# Fitting a nanobody to the strands and helix of a VOC family protein

This site on a bacterial VOC family protein posed a mixed chemical problem. Its strands offered backbone hydrogen-bonding groups and aromatic side chains interspersed with charges, while an adjoining loop and helix presented largely nonpolar surface. One nanobody had to complement both.

Target sequence: MAGQPIGKLDHIGIAVNSLAEARAFWENTMGARFMYEWENPAAGYKLVELELAGLTVELLEPLGENSFLRRFIDKHGEGMHHMTFALPDVKGKAAELKARGVRVVDEHEFSPTSYECFISPRSSHGVLIQLGSGYPTLANAAEWAKAPGKPQAE

Starting nanobody: QVQLVESGGGLVQAGGSLRLSCTASGYSLEFFILAWYRQAPGKERELVAAIDSDGDTAYADSVKGRFTISRDNTKNTVSLQMDSLKPEDTAVYYCNALVVPRSSFESLNFWGQGTQVTVSS

Predicted structure:
Amino acid sequence: MAGQPIGKLDHIGIAVNSLAEARAFWENTMGARFMYEWENPAAGYKLVELELAGLTVELLEPLGENSFLRRFIDKHGEGMHHMTFALPDVKGKAAELKARGVRVVDEHEFSPTSYECFISPRSSHGVLIQLGSGYPTLANAAEWAKAPGKPQAE
Amino acid sequence: QVQLVESGGGLVQAGGSLRLSCTASGYSLEFFILAWYRQAPGKERELVAAIDSDGDTAYADSVKGRFTISRDNTKNTVSLQMDSLKPEDTAVYYCNALVVPRSSFESLNFWGQGTQVTVSS
Repeated sequence: MAGQPIGKLDHIGIAVNSLAEARAFWENTMGARFMYEWENPAAGYKLVELELAGLTVELLEPLGENSFLRRFIDKHGEGMHHMTFALPDVKGKAAELKARGVRVVDEHEFSPTSYECFISPRSSHGVLIQLGSGYPTLANAAEWAKAPGKPQAE
Repeated sequence: QVQLVESGGGLVQAGGSLRLSCTASGYSLEFFILAWYRQAPGKERELVAAIDSDGDTAYADSVKGRFTISRDNTKNTVSLQMDSLKPEDTAVYYCNALVVPRSSFESLNFWGQGTQVTVSS
């Protein structure tokens, strides 16, 4: 019976009402360094990634009234939304966990090498746990670097 | 607004050297995988060299031993030293900065406008 271990803690996600206010606290008070920002209105959020003491702190603000983050904040207030572990084979780990009776939800395959899933808080004492694989490396950077638009001015 | 600006291209004779430089404004490049790509007329854009945030590097076989990628996070630059240039190295060279946001698995990457390198025989 072979099971891969859970890998590195990759980041923690924190649901906030305002990225601007949360950034002021995390950057100015806690000393976190800005990495980048990104928006996904279709998925209902915008985010900022910050580096603090070797950990990525992901701040998430809901976009739209139907955002899952709006529902989270309405129910629980601002706070820790999830923690994320990276490992090489999330799809295989998800199958193993389900066989053991763990509630695995929201499985997504983005490519043959990029996969995510979540462990429901029902199985984890209230903690939403994300598992992810297939983040960029030197070996696959070219696959990720495809431009959706024109690569040069015409 | 993030802009990547390449410089250092030009015309050089075979066997010569050029150093390309790419400087970013708007974002710190520290947390990105940085790369140089090239595209010759009628060909697909191809990876030439890449360097990750830890400083590890990778090179296309066709340039290994002749080209060296480096980064200077304090100057927010990535550079490509090109030695022993050949006519087949003629192309437009583009710098690229890449990261994938942790929660989305969609790439966030930035491209320069490109700089022409022409190697005459």

Every structure and binding verdict here came from computation rather than experiment. Residues were numbered sequentially along each chain, without an antibody numbering scheme. All substitutions were in the binder, each candidate being built from the running best and compared with it.

## The strand edge and CDR3

The first candidate, Y27L in CDR1, scored as a predicted gain. Tyrosine had rested on target Phe34 and Tyr36, whereas leucine touched only Tyr36. New hydrogen bonds joined binder Ser28 to the backbone of target Phe34 and Met35, and binder Gln1 to target Glu37. The smaller side chain plausibly let the loop approach the strand, and Y27L was carried forward.

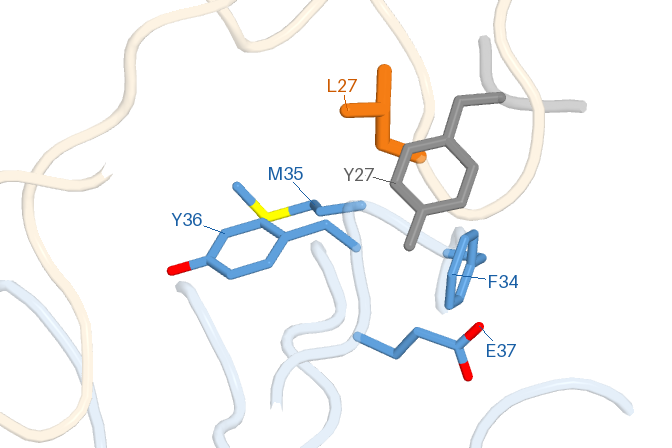
Y27L beside target Phe34, Met35, Tyr36 and Glu37, with the old side chain gray, the new one orange and target residues blue. The close-ups each come from a single predicted structure, whose polar contacts are dashed; only those that persist from model to model count as bonds in the text.

The CDR3 pair V100I and S104R was computed to be neutral for binding. Ile100 exchanged target Tyr135 for Trp144, and Arg104 formed a salt bridge with target Glu116. Binder Tyr37, however, lost contacts with the target helix, perhaps offsetting the new charge pair. Neither substitution was kept.

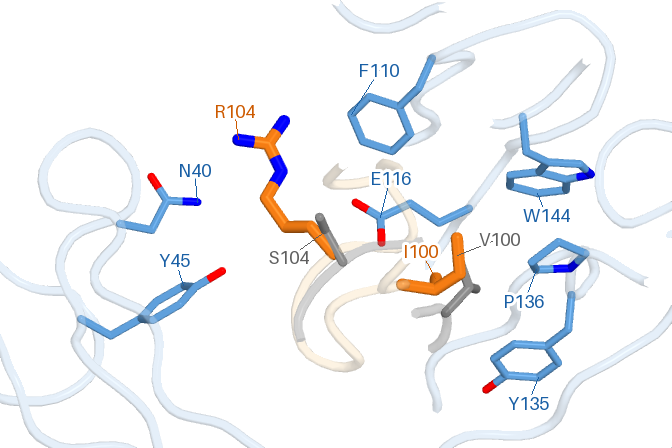
V100I and S104R near target Glu116, Tyr135, Pro136 and Trp144.

L27T in CDR1, with S103T and E106T in CDR3, amounted to a predicted loss. Thr103 stayed against target Tyr45 and Glu58, and position 106 moved from target Phe110 to Trp38. Thr27 lost its hold on target Tyr36, and the recently gained strand hydrogen bonds vanished, suggesting that threonine was too short or polar there.

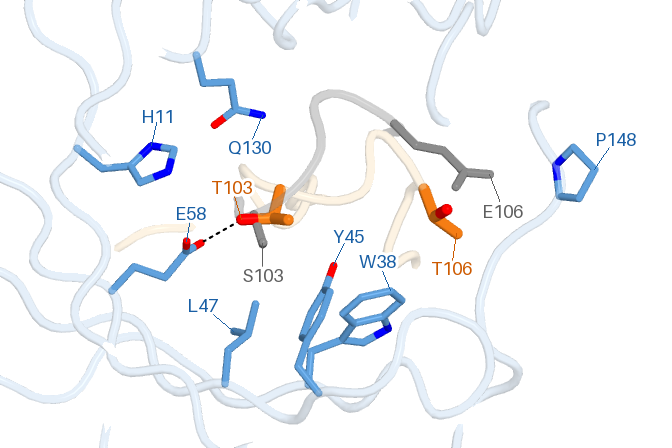
S103T and E106T near target Trp38, Tyr45 and Glu58.

Against the running best, a candidate with P101N, E106P and N109S in CDR3 ranked higher for predicted binding. Asn101 reached target Trp38, which proline had not, and Pro106 maintained contact with target Phe110. Ser109 gave up a hydrogen bond to the backbone of target Trp144. Relocating the proline may have favored a better loop shape, although no substitution was isolated. All three were retained.

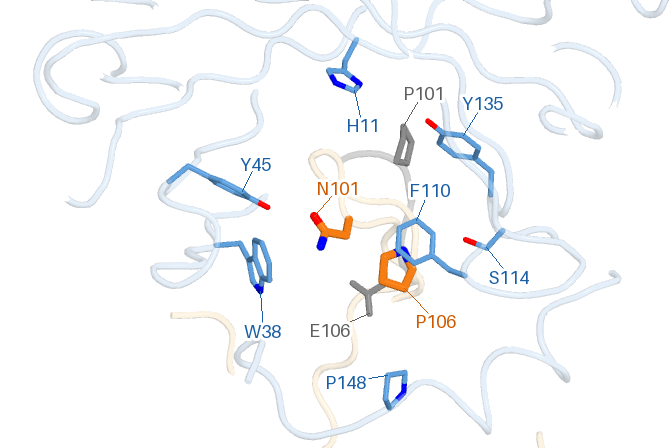
E106P and P101N near target Trp38, Tyr45 and Phe110.

## The nonpolar patch and CDR1

I33A in CDR1, with S103K and F110I in CDR3, yielded a binder expected to grip far less firmly. Lys103 still lay against target Tyr45, and binder position 110 had no steady contact before or after. Ala33 touched target Trp144 but surrendered Pro136 and Thr137, so poorer nonpolar coverage may have contributed.

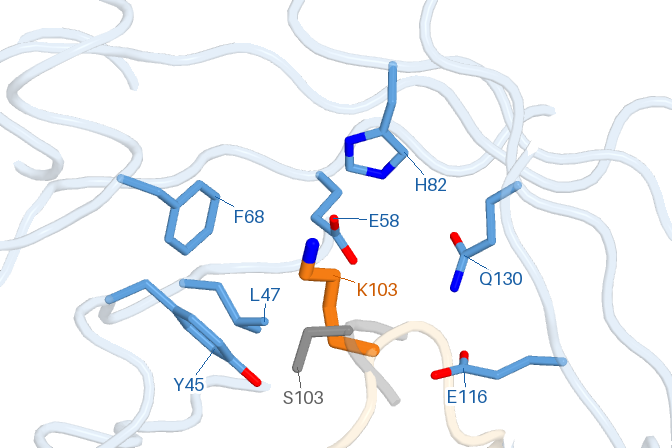
S103K among target Tyr45, Glu58 and Glu116.

The reversion L27Y scored as a large predicted loss. Both side chains met target Tyr36, so the contacts did not explain the drop. The result nevertheless confirmed the modelled preference for leucine over tyrosine at this CDR1 position.

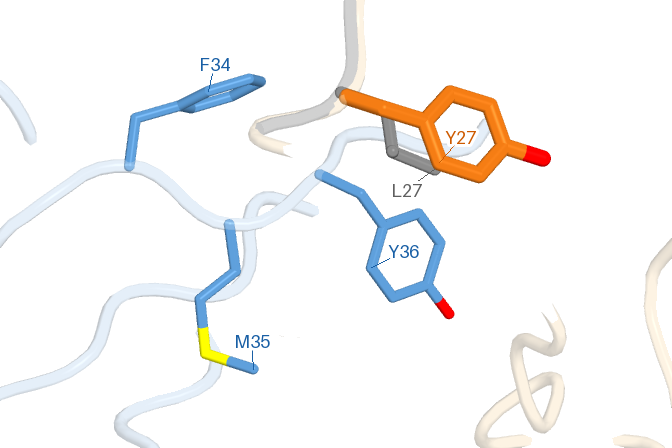
L27Y beside target Phe34, Met35 and Tyr36.

D52P in CDR2 with L98G in CDR3 was computed to be strongly destabilizing for binding. Position 52 moved from target Leu138 to Ala141, and the pose shifted. Leu98 had bridged target Pro136, Ala141 and Trp144, whereas glycine held none of them, probably leaving a hydrophobic gap.

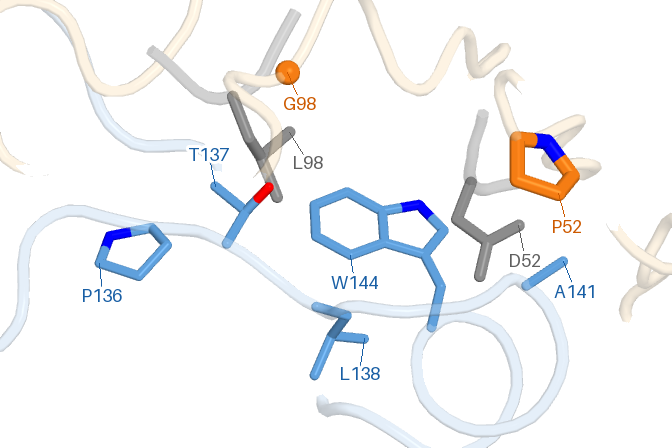
L98G and D52P near target Pro136, Leu138, Ala141 and Trp144.

The CDR1 combination G26A, L27F and S28G represented a large predicted loss. Phe27 still met target Tyr36, but position 26 lost its backbone hydrogen bond with target Glu37, and position 28 its bonds with Phe34 and Met35. Backbone pairing demands close alignment, which the altered loop apparently could not supply.

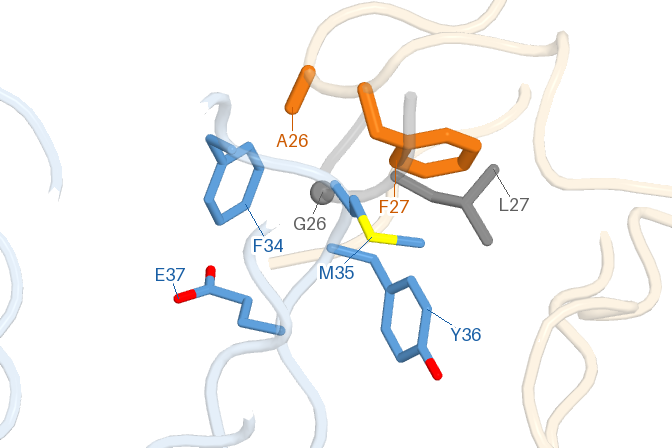
L27F and G26A along target Phe34, Met35, Tyr36 and Glu37.

S28G, A58L and F105H, one in each CDR, ranked far below the running best for predicted binding. Gly28 kept the backbone bond with target Met35 but lost the bond to Phe34. Leu58, like alanine, touched target Leu138. His105 met target Trp38, whereas phenylalanine had only grazed Phe110 and Glu116. These modest changes did not account for so large a decline.

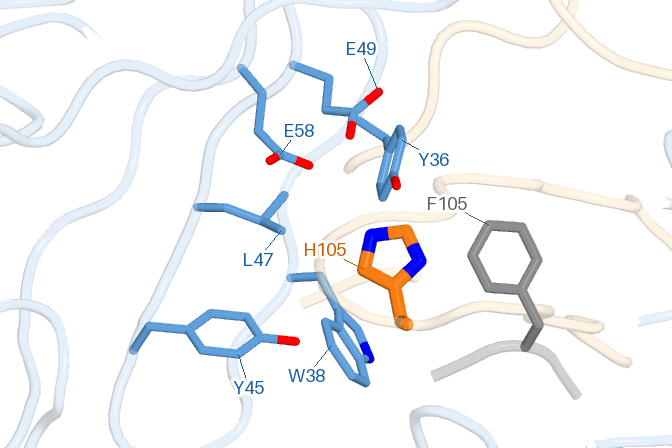
F105H near target Tyr36, Trp38 and Tyr45, with the old binder laid onto the new pose.

G26D and I33L in CDR1, with D56P in CDR2, gave a binder expected to hold about as firmly. Asp26 lost the backbone bond with target Glu37, and position 56 remained marginal. Leu33 covered target Thr137 and Leu138 instead of Pro136 and Thr137, suggesting that another sizeable aliphatic residue could serve there. The running best stayed unchanged.

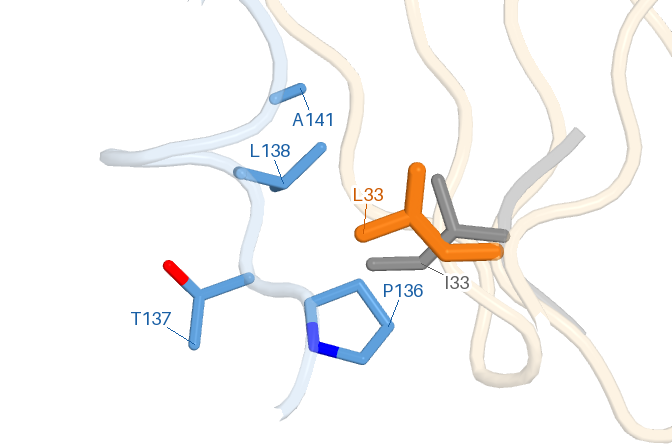
I33L against target Pro136, Thr137, Leu138 and Ala141.

## The polar strand face and the CDR3 base

S28E in CDR1 with F105G in CDR3 scored as a predicted gain. Glu28 leaned on target Phe34 instead of hydrogen-bonding to it, and preserved the backbone bond with Met35. Gly105 removed a ring that had made little contact. Binder Arg102 switched its salt bridge from target Asp10 to Glu116 and settled against Gln130, possibly using the vacated room. Both substitutions were carried forward, their separate contributions unresolved.

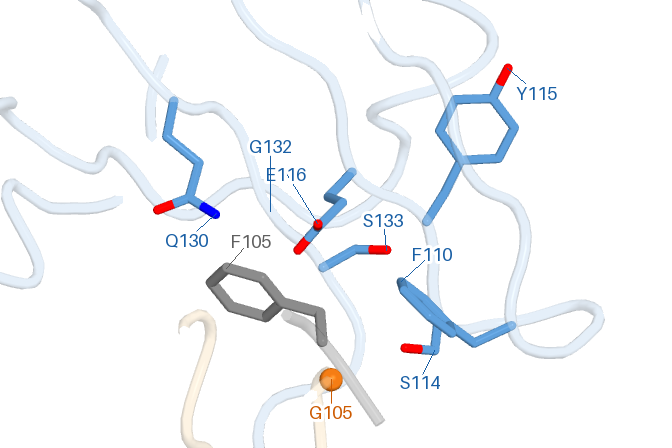
F105G near target Phe110, Glu116 and Gln130.

V100E with R102Y, both in CDR3, was computed to be severely destabilizing for binding. No reliable pose emerged, so the new contacts were unknown. Val100 had lain against target Tyr135 and Trp144, a setting poorly suited to a carboxylate. Arg102 had paired with target Glu116 and hydrogen-bonded to Ser133 and Tyr135, a network tyrosine was unlikely to reproduce. Either change could have been responsible.

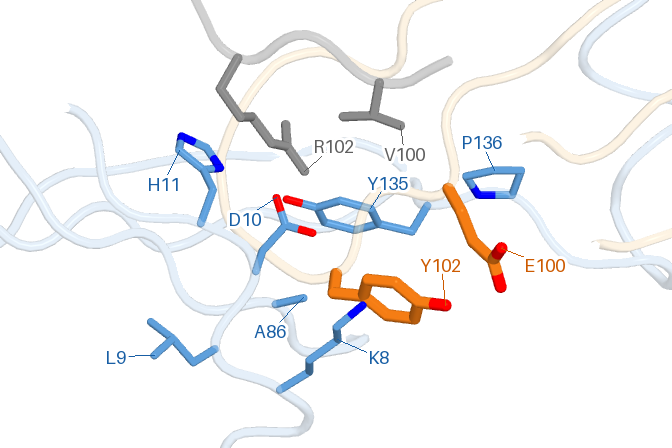
R102Y and V100E near target Asp10, His11, Tyr135 and Pro136, with the variant laid onto the earlier design's pose.

L98F with S104G, again in CDR3, amounted to a large predicted loss. Phe98 kept target Pro136 but lost Ala141 and Trp144, while Gly104 forfeited serine's hydrogen bonds to target Trp38, Asn40 and Tyr45. The pose shifted and CDR1 lost strand contacts, consistent with disturbing two supports at once.

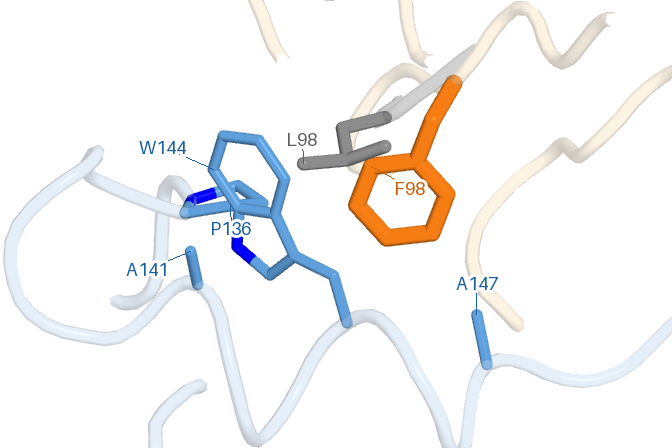
L98F near target Pro136, Ala141 and Trp144.

D54E and D56N in CDR2, with V99L in CDR3, ranked below the running best for predicted binding. The CDR2 positions made little or no contact in either form. Leu99, like valine, met target Tyr36, but the pose shifted and binder Tyr37 lost target Ala141 and Trp144. The longer side chain may have displaced the binder.

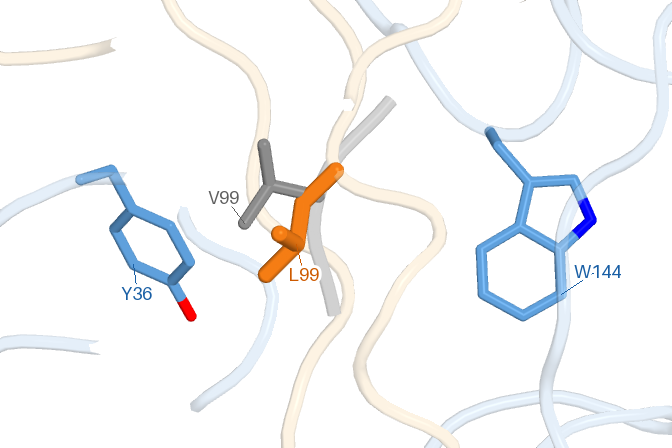
V99L near target Tyr36 and Trp144.

G105T yielded a binder expected to grip about as firmly, and was not adopted. Glycine had only brushed target Phe110, and threonine found no steady partner. This CDR3 position therefore appeared to tolerate a small side chain without needing glycine's flexibility.

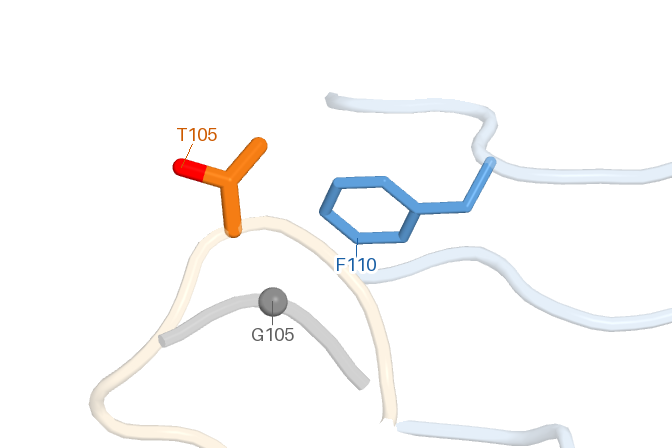
G105T near target Phe110.

## The aromatic residues of the strands

S103W, P106V and F110W in CDR3 scored as a predicted loss. Trp103 reached beyond serine's partners, target Tyr45 and Glu58, to Phe68, His82 and Phe118, among others. Position 106 moved from target Phe110 to Trp38, and binder position 110 from Trp38 to Tyr36. Binder Gln1 and Tyr37 lost hydrogen bonds, so the deeper insertion may have come at the expense of fit elsewhere.

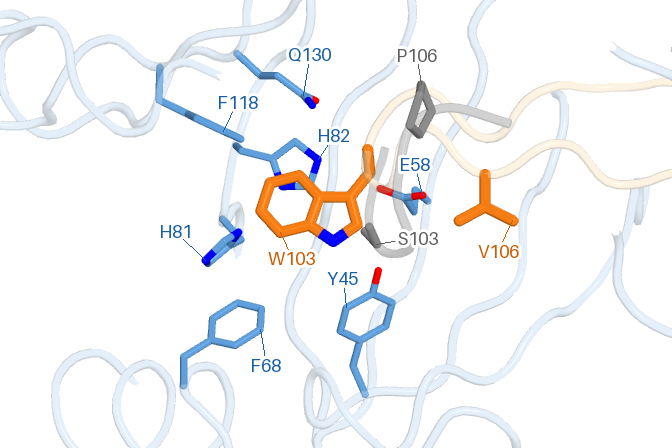
S103W and P106V with target Tyr45, Glu58, Phe68, His82 and Phe118.

L98F with P106D in CDR3 was computed to be strongly destabilizing for binding. Asp106 left target Phe110 for Trp38. Phe98 again lost target Ala141, and binder Leu27 and Glu28 again lost strand contacts. The recurrence suggested that the ring was too bulky, although L98F was never tested alone.

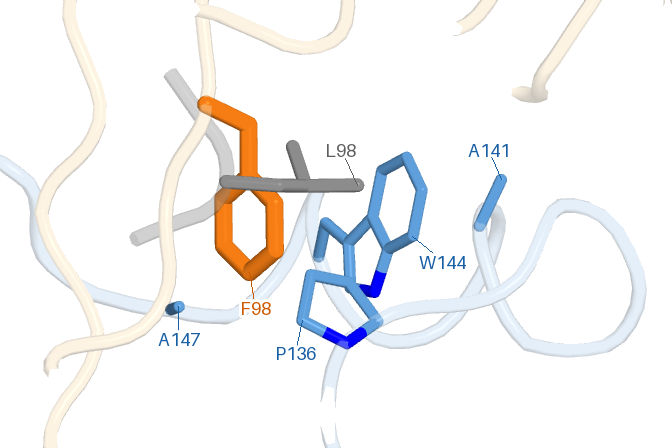
L98F beside target Pro136, Ala141 and Trp144.

F31Q in CDR1 represented a predicted loss. Glutamine kept target Met35 and Glu51 but lost Arg33. A flat aromatic face probably suited the long arginine and methionine side chains better than an amide did.

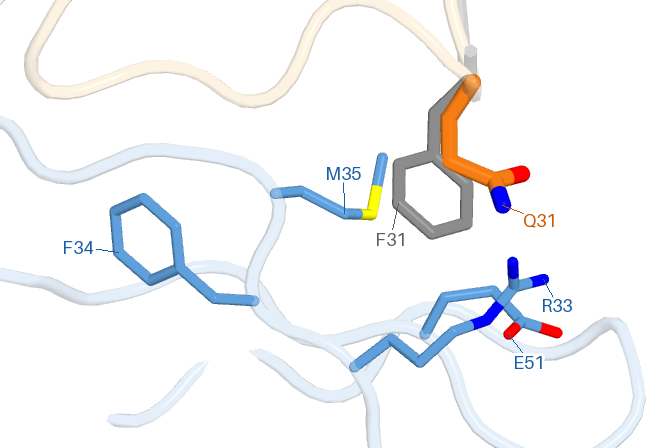
F31Q among target Arg33, Met35 and Glu51.

## The whole interface

The best design overall carried Y27L, S28E, P101N, F105G, E106P and N109S. Its modelled interface was confident, and its predicted binding far exceeded that of the starting nanobody.

Final nanobody: QVQLVESGGGLVQAGGSLRLSCTASGLELEFFILAWYRQAPGKERELVAAIDSDGDTAYADSVKGRFTISRDNTKNTVSLQMDSLKPEDTAVYYCNALVVNRSSGPSLSFWGQGTQVTVSS

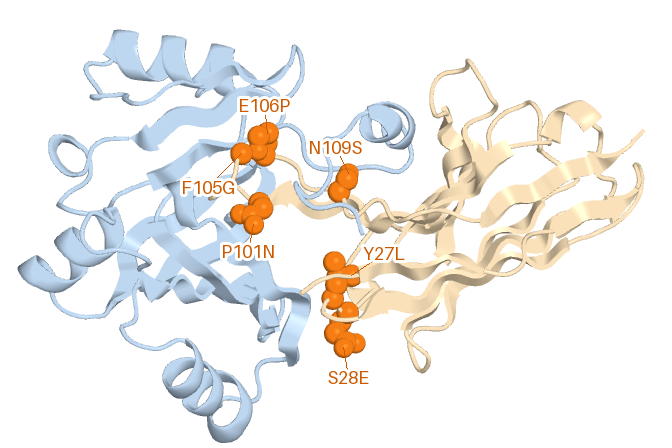
The final complex, with the target pale blue, the binder pale orange and side chains differing from the start as orange spheres.

Along the target's strand edge, the predictions favored binder Leu27 against Tyr36, backbone pairing from position 28 to Met35, and an aromatic residue at 31 beside Arg33. These preferences were clearest at 27 and 31, where single substitutions were tested.

Evidence elsewhere came mostly from combinations. Over the target's Pro136 loop and Trp144 helix, it favored aliphatic binder residues: isoleucine or leucine at 33, leucine at 98, and valine or isoleucine at 100. On the polar face, it favored binder Arg102 paired with target Glu116, a small hydrogen-bonding serine at 103, and a small residue at 105 alongside Pro106.

The predictions argued against aromatic rings at binder positions 27 and 98, truncation at 33 or 98, glycine at 28, and placing a charge at 100 while removing Arg102. Added contacts appeared to count for little when they unsettled the fit along the strand or helix.